The target was an HPr domain-containing protein from Eubacteriales, and the sequence used may represent just one domain of it. Its binding site joined a largely hydrophobic helical surface to neighbouring strands and loops bearing several charged side chains.

Target sequence: MKSIMIRLETIEGVKDFVSIMAQFQGNFDLASGRYVVDAKSVMGIFSMDLSRTLELRILETNEEEKEILAALKPFITDMP

Starting antibody Fv: VH: QITLKESGPTLVKPTQTLTLTCTFSGFSLSTDDGLDSWIRQPPGKALEWLASILGDDMKFYNPSLKSRLTVTKDTSKNQVVLTMTNMDPVDTATYYCARLDTASKVYWGQGTLVTVSS VL: DIQMTQSPSSLSTSVGDRVTITCRASQDIHNNLAWYQQKPGKAPKLLIYDATSLQSGVASRFSGSGSGTDFTFTISSLQPEDVATYFCQQHNNDQWTFGQGTKLEIK

The two are predicted to dock like this:
Amino acid sequence: MKSIMIRLETIEGVKDFVSIMAQFQGNFDLASGRYVVDAKSVMGIFSMDLSRTLELRILETNEEEKEILAALKPFITDMP
Amino acid sequence: QITLKESGPTLVKPTQTLTLTCTFSGFSLSTDDGLDSWIRQPPGKALEWLASILGDDMKFYNPSLKSRLTVTKDTSKNQVVLTMTNMDPVDTATYYCARLDTASKVYWGQGTLVTVSS
Amino acid sequence: DIQMTQSPSSLSTSVGDRVTITCRASQDIHNNLAWYQQKPGKAPKLLIYDATSLQSGVASRFSGSGSGTDFTFTISSLQPEDVATYFCQQHNNDQWTFGQGTKLEIK
């Protein structure tokens, strides 16, 4: 399982993130502590505390990881 | 104090279109957005989710009712509006609006009973 | 579509007794389950979110457990004011789905 730390922060961030994730085939989860939702579910993601850093879990995909990272660059938080 | 209040007709004839309005108090939709939902409860039965709206353009509908439902949000009026077409006596229920805010807090309106009969 | 099956549909027990209500989801919903209390003529009141987290201002006798597909709601010691209908609700997808409810009464 591969994971990427991200921040969404706003409703517009959630909308943009889900739009990007919809372009990738596969199974992805978004986690914050024990709270886990489908990374493609807008309503599920909005129920999370968006002020926190979230963990995107790449469970199963045919997509190249580098393409996923490139598309999600605005959200990746391990950068100061 | 944040409150939600449902308003609209209490009696509707079969085939008519129902329009319900949820009015928010204690904050402004133009500055504090959230996930706003409509849920109904027929007398003595379970809650049934109808529709949700995030912002003014992301809309989600119960698939079994989608062809009959429209949800909109008017931030200038502090309102969320549900329209449900072709009402039938089985649609008699208490209709609630509810809000999930960005802090994951849930608020419910008091509900409004809508009776559909000839 | 995710379906929620709640049991029992009704329950009658005594003040001070332990009450257990279950919900089963038709597929994995992780921890995306809430428990509500509803009294006649009133809107639902959120008791438990994220399957196990107690909502602020809710009495500690209420608790939730489980993850995935099987969830349990417990009242450790039933009080007279707990007479109500209790519902589970999932929010794992772009839909909300409610259990059919458990009507709780006191003998």

Antibody residues are labelled VH or VL and numbered sequentially along each chain; unlabelled residues belong to the target. All structures and binding effects were computed predictions, and experiments might show otherwise.

In the starting model, the first working design, VH covered Ile11, Val42, Met43 and Phe46, while VH Asp57 formed a salt bridge with Lys15. VL lay against Tyr35 and Val36 and also reached Ser41 and Met43.

## Trial 1: VL H30K + N31T

This pair was predicted to improve binding and was carried into the working design. VL His30 had rested against Val36, whereas lysine also reached Val37 and Asp38 and formed a salt bridge with Asp29. VL Asn31 had only grazed Arg34; threonine hydrogen-bonded to the Val36 backbone, although VL Asn32 lost its own bond there. A positive charge plausibly suited the nearby aspartates, but this trial did not separate the replacements.

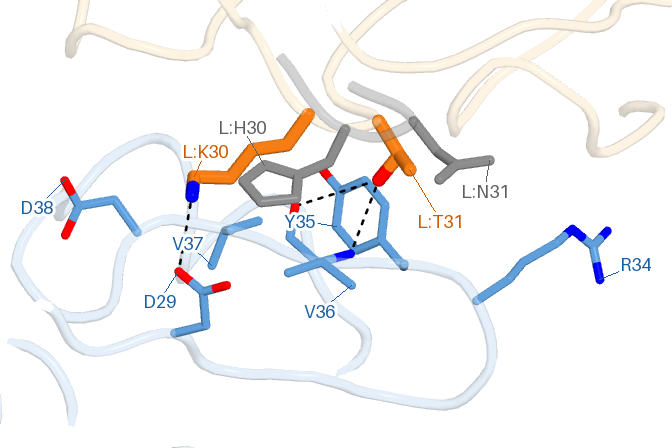
VL H30K + N31T near Asp29 and Arg34 through Asp38, with old side chains gray, new ones orange and target residues blue. Only one of the repeated predictions is pictured each time, with dashes for its possible hydrogen bonds; some don't hold up in repeat predictions, and the text doesn't count them.

## Trial 2: VH G55W + L100Y + VL Q95L

The modelled interface was far worse than that of the working design. VH Trp55 added packing on Ile11 and Glu12, but VH Tyr100 kept only Phe46 of leucine's partners, losing Ser47. VL Leu95 made no lasting contact, and VL Lys30 lost its salt bridge. The added bulk may have shifted the antibody.

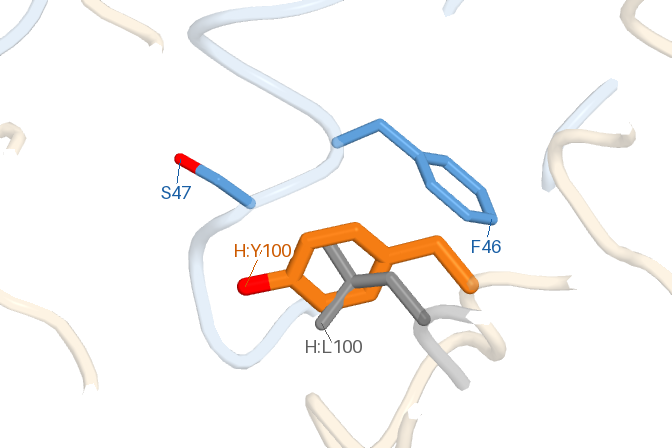
VH L100Y beside Phe46 and Ser47.

## Trial 3: VH L100I

Predicted binding held about steady, so leucine stayed. Isoleucine kept the Phe46 contact but not the one with Ser47, suggesting that a similarly sized aliphatic side chain could serve without touching both.

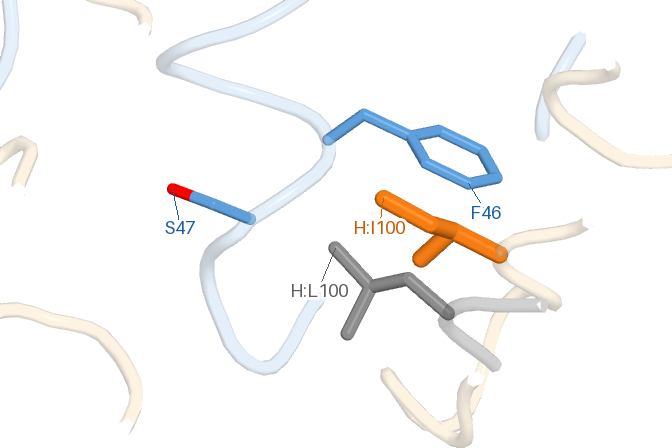
VH L100I beside Phe46 and Ser47.

## Trial 4: VH D101E

This replacement was predicted to strengthen binding and joined the working design. Both acids merely brushed Phe46. Elsewhere, VH Met58 exchanged Val42 for Ile11, VH Thr102 left Phe46, and VH Ser104 lost its bond to the Ser47 backbone. These contacts did not explain the gain.

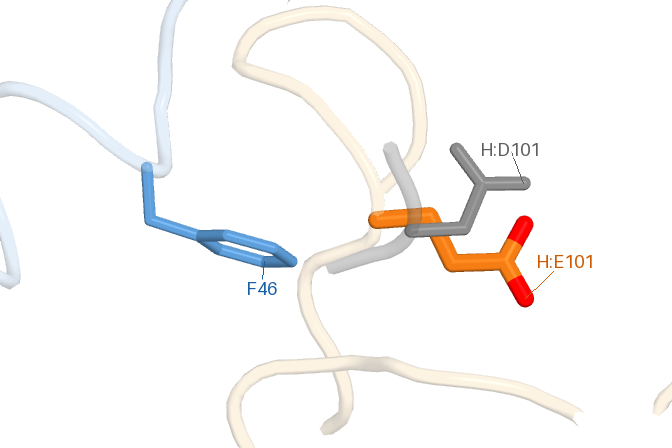
VH D101E near Phe46.

## Trial 5: VH L54H + E101D

The computed interface fell far below that of the working design. VH Leu54 had spanned Ile11 and Phe46, but the more polar histidine reached only Ile11, perhaps a poorer match for this hydrophobic patch. The second replacement undid the previous trial's gain, so histidine could not take all the blame.

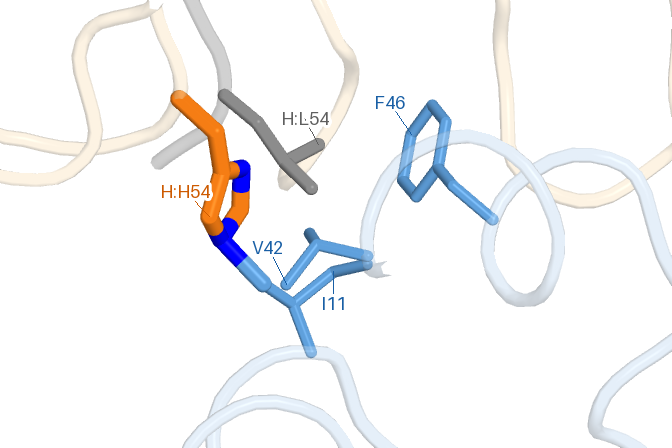
VH L54H among Ile11, Val42 and Phe46.

## Trial 6: VL D94H

Expected binding deteriorated sharply. VL Asp94 had hydrogen-bonded to Ser41 and the backbone of Val42 and Met43. A small carboxylate suits the exposed backbone amides at the start of a helix, a role histidine probably could not fill. The variant could not be placed reliably, leaving its contacts uncertain.

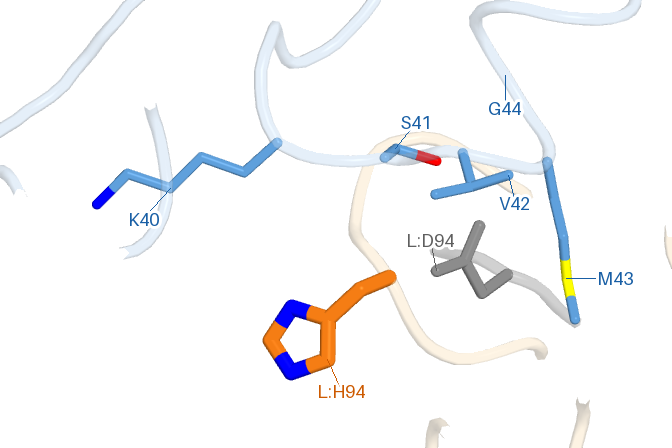
VL D94H near Ser41, Val42 and Met43.

## Trial 7: VH F60L + VL K30N

These replacements were predicted to weaken binding greatly. VH Phe60 had covered Val42 and Met43, while the smaller leucine reached only Met43. VL Asn30 bonded to the Val36 backbone but gave up lysine's salt bridge and its packing on Val37 and Asp38. Either loss could have mattered.

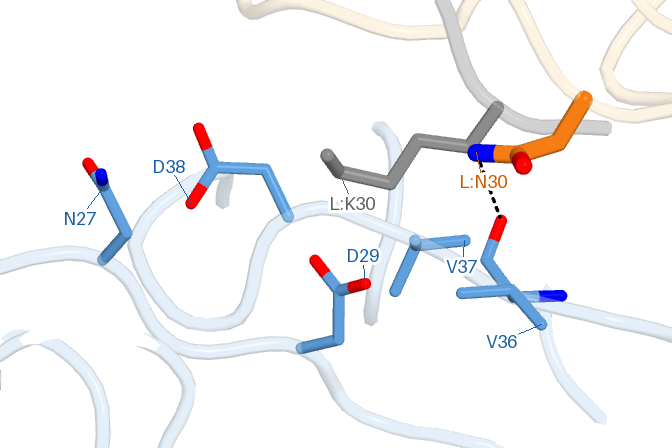
VL K30N beside Asp29, Val36, Val37 and Asp38.

## Trial 8: VH F60E

The modelled interface was much poorer than the working design's. Glutamate kept Met43 but lost Val42, and VH Trp49 also lost contact with Met43. This single replacement suggested that the nonpolar surface preferred a hydrophobic ring to a charge that is costly to bury.

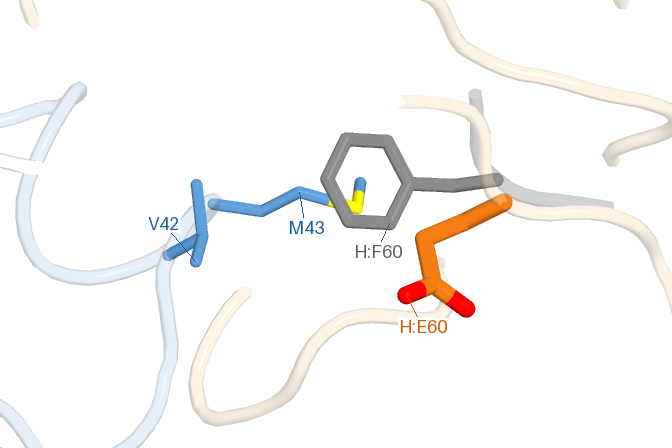
VH F60E beside Val42 and Met43.

## Trial 9: VH D33L + L54V + VL N32V

Predicted binding improved, and all three replacements entered the working design. VH Asp33 had touched only Ile11, whereas leucine lay against Thr10, Ile11, Phe46 and Leu50. VH Val54 preserved the contacts with Ile11 and Phe46. VL Val32 traded a bond to the Val36 backbone for packing on Tyr35, while keeping Val37. Broader hydrophobic coverage was a likely cause, though no replacement was tested alone.

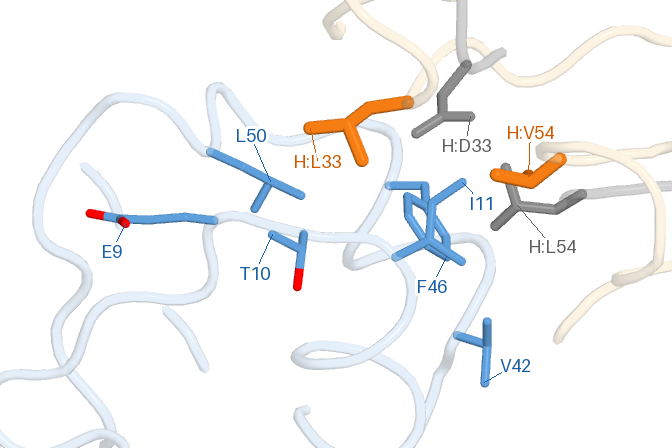
VH D33L + L54V near Thr10, Ile11, Phe46 and Leu50.

## Trial 10: VH L33W + T102I

This pair was predicted to weaken binding. VH Trp33 only skimmed the patch that leucine had occupied, perhaps because its rigid rings fitted poorly. VH Ile102 added Phe46 and Leu50 to threonine's contact with Asp49, but the variant still fell short.

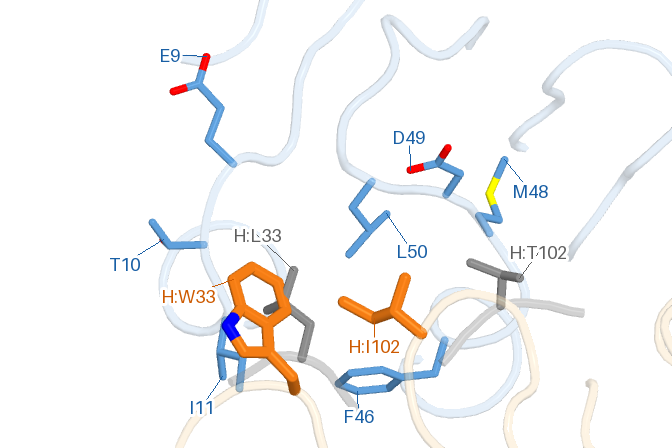
VH L33W + T102I near Ile11, Phe46, Asp49 and Leu50.

## Trial 11: VH L33D + VL K30Y + H91N

The computed interface was far inferior to that of the working design. VH Asp33 surrendered leucine's hydrophobic packing, and VL Tyr30 offered Asp29 a hydrogen bond in place of a salt bridge. VL Asn91 kept Met43 but lost histidine's bonds to Tyr35 and Ser47. The cost could not be divided among these sites.

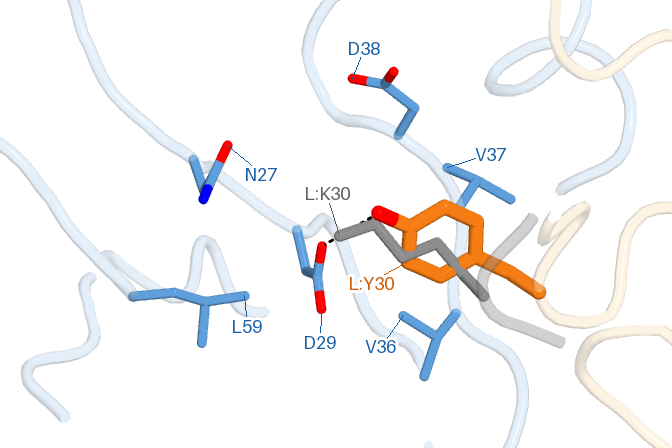
VL K30Y near Asn27, Asp29 and Val36 through Asp38.

## Trial 12: VH L33D + VL K30Y + T31S

Expected binding dropped steeply. VH Asp33 retained only Ile11, and VL Tyr30 again lacked the salt bridge. VL Ser31 lost threonine's packing and hydrogen bonds at Val36, hinting that the methyl group helped seat the loop. A large loss thus occurred even with VL His91 in place.

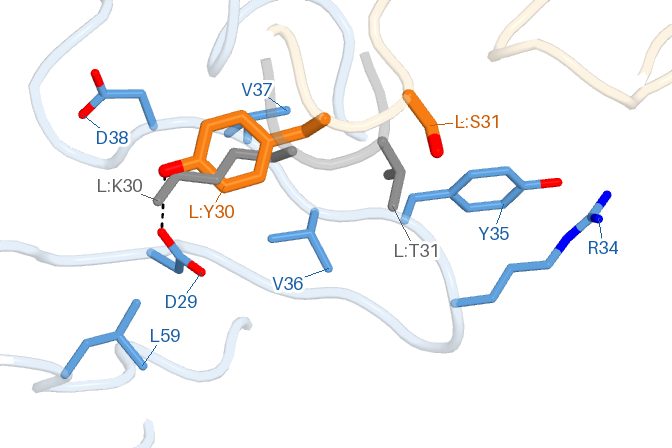
VL K30Y + T31S near Asp29 and Arg34 through Asp38.

## Trial 13: VH F60Y + VL T31W

These replacements were predicted to make binding much worse. VH Tyr60 kept phenylalanine's partners, Val42 and Met43. VL Trp31 still touched Val36 but lacked threonine's bonds to its backbone. That loss offered one explanation, although a penalty from tyrosine's hydroxyl remained possible.

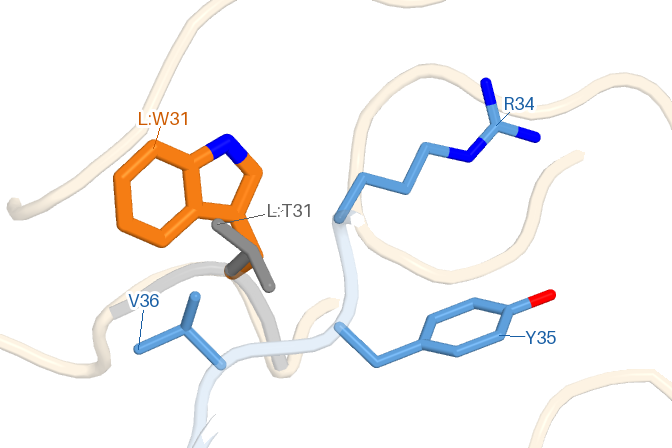
VL T31W beside Arg34, Tyr35 and Val36.

## Trial 14: VL K30H

The modelled interface was worse than the working design's. Histidine hydrogen-bonded to Asp29 but lost the salt bridge, the bond to Asn27 and the packing on Asp38. This lone reversal supported lysine's contribution to the first trial, probably through both reach and charge.

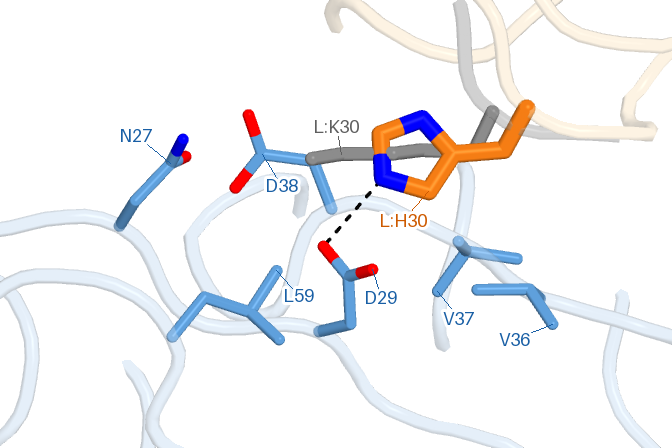
VL K30H near Asn27, Asp29 and Val36 through Asp38.

## Trial 15: VH G55A

Predicted binding was essentially unchanged, and glycine was kept. Both residues scarcely reached Ile11. The added methyl group seemed tolerable at this rim position, even though VH Val54 lost its Ile11 contact.

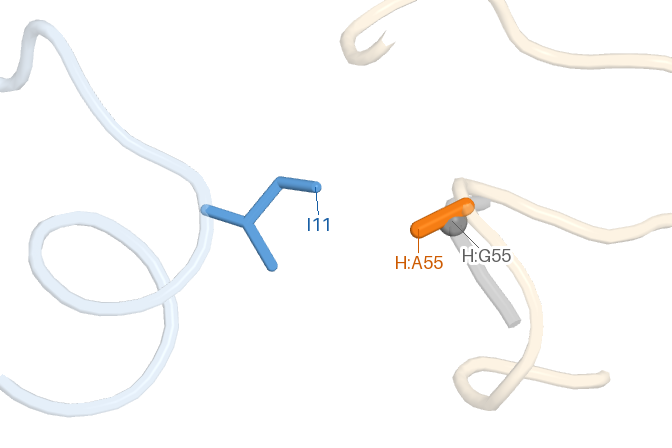
VH G55A near Ile11.

## Trial 16: VH V54P + VL S53R + D94G

This combination was predicted to impair binding severely. VH Pro54 kept Phe46 but lost Ile11, and VL Arg53 brought a positive charge close to Arg34. VL Gly94 bonded to Ser41 through its backbone but had no carboxylate to engage Val42 and Met43. Each change was plausibly unfavorable.

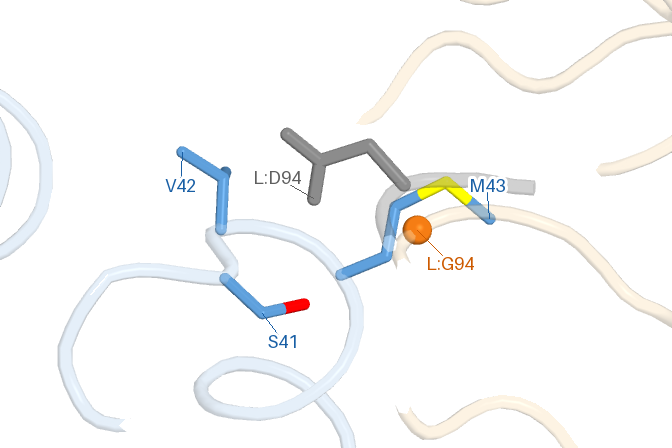
VL D94G beside Ser41, Val42 and Met43.

## Trial 17: VH L33D + S52P

The computed interface ranked below the working design's. VH Pro52 settled against Met43, which serine had hardly reached, but VH Asp33 lost Thr10, Phe46 and Leu50. As in trials 11 and 12, aspartate appeared a poor substitute for leucine on this mostly nonpolar patch.

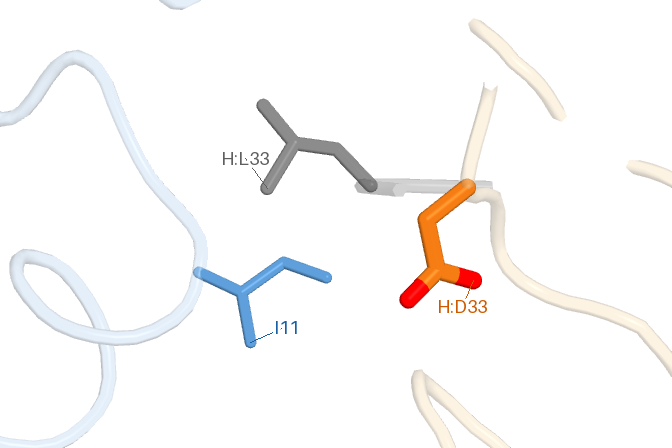
VH L33D near Ile11, with the old binder superimposed on the new pose.

## Trial 18: VH L35F + L100H + VL N92E

Expected binding declined. VH Phe35 extended from Met43 to Phe46 and Ser47, while VH His100 lost leucine's contact with Ser47. VL Glu92 retained asparagine's hydrogen bonds but placed a negative charge beside Asp38, and VL His91 lost its bond to Tyr35. Repulsion and lost contacts may have outweighed the new packing.

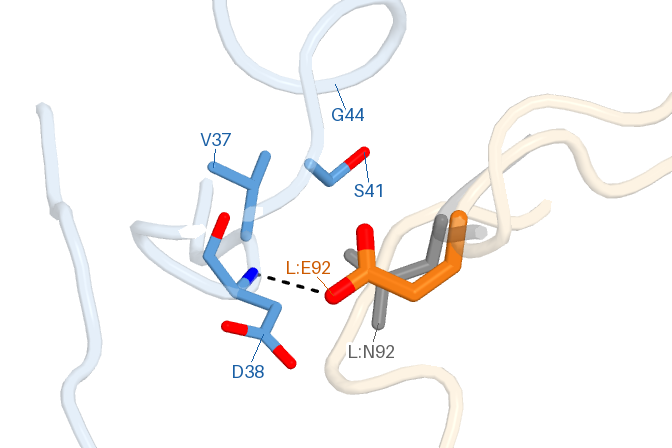
VL N92E near Val37, Asp38, Ser41 and Gly44.

## What the predictions favored

The best design came from trial 9 and was predicted to bind far better than the start, with a confidently modelled interface. It carried VH D33L + L54V + D101E and VL H30K + N31T + N32V.

Final sequences: VH: QITLKESGPTLVKPTQTLTLTCTFSGFSLSTDLGLDSWIRQPPGKALEWLASIVGDDMKFYNPSLKSRLTVTKDTSKNQVVLTMTNMDPVDTATYYCARLETASKVYWGQGTLVTVSS VL: DIQMTQSPSSLSTSVGDRVTITCRASQDIKTVLAWYQQKPGKAPKLLIYDATSLQSGVASRFSGSGSGTDFTFTISSLQPEDVATYFCQQHNNDQWTFGQGTKLEIK

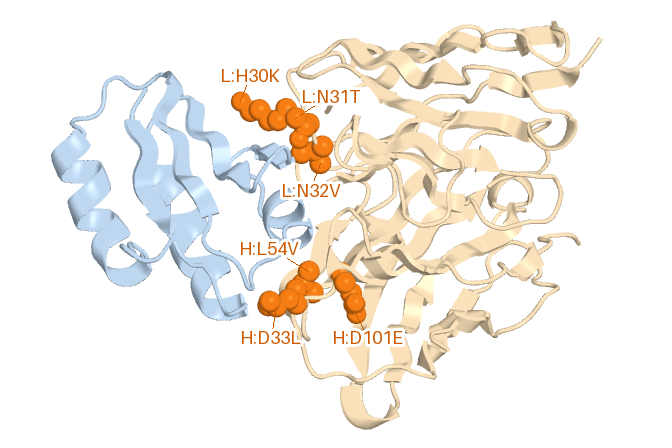
The final complex, with the target pale blue, the antibody pale orange and side chains differing from the start as orange spheres.

On the helical surface, the predictions favored hydrophobic side chains: aliphatic VH Leu33 and VH Val54 against Ile11 and Phe46, and aromatic VH Phe60 over Val42 and Met43. VH position 100 accepted leucine or isoleucine, and VH position 101 preferred glutamate to aspartate for reasons the contacts left unclear.

Elsewhere they favored well-placed polar groups: long, positive VL Lys30 at Asp29, VL Thr31 along the Val36 backbone, and the small carboxylate of VL Asp94 at Ser41 through Met43. Single replacements supported VL Lys30, VL Asp94 and VH Phe60 directly, whereas the evidence for VH Leu33, VH Val54 and VL Thr31 came from combinations.

The models argued against acidic side chains on the hydrophobic surface and against giving up the VL Asp94 carboxylate. Less directly, they disfavored like charges beside Arg34 or Asp38, and bulky rings where a smaller side chain already packed well or bonded to the target's backbone.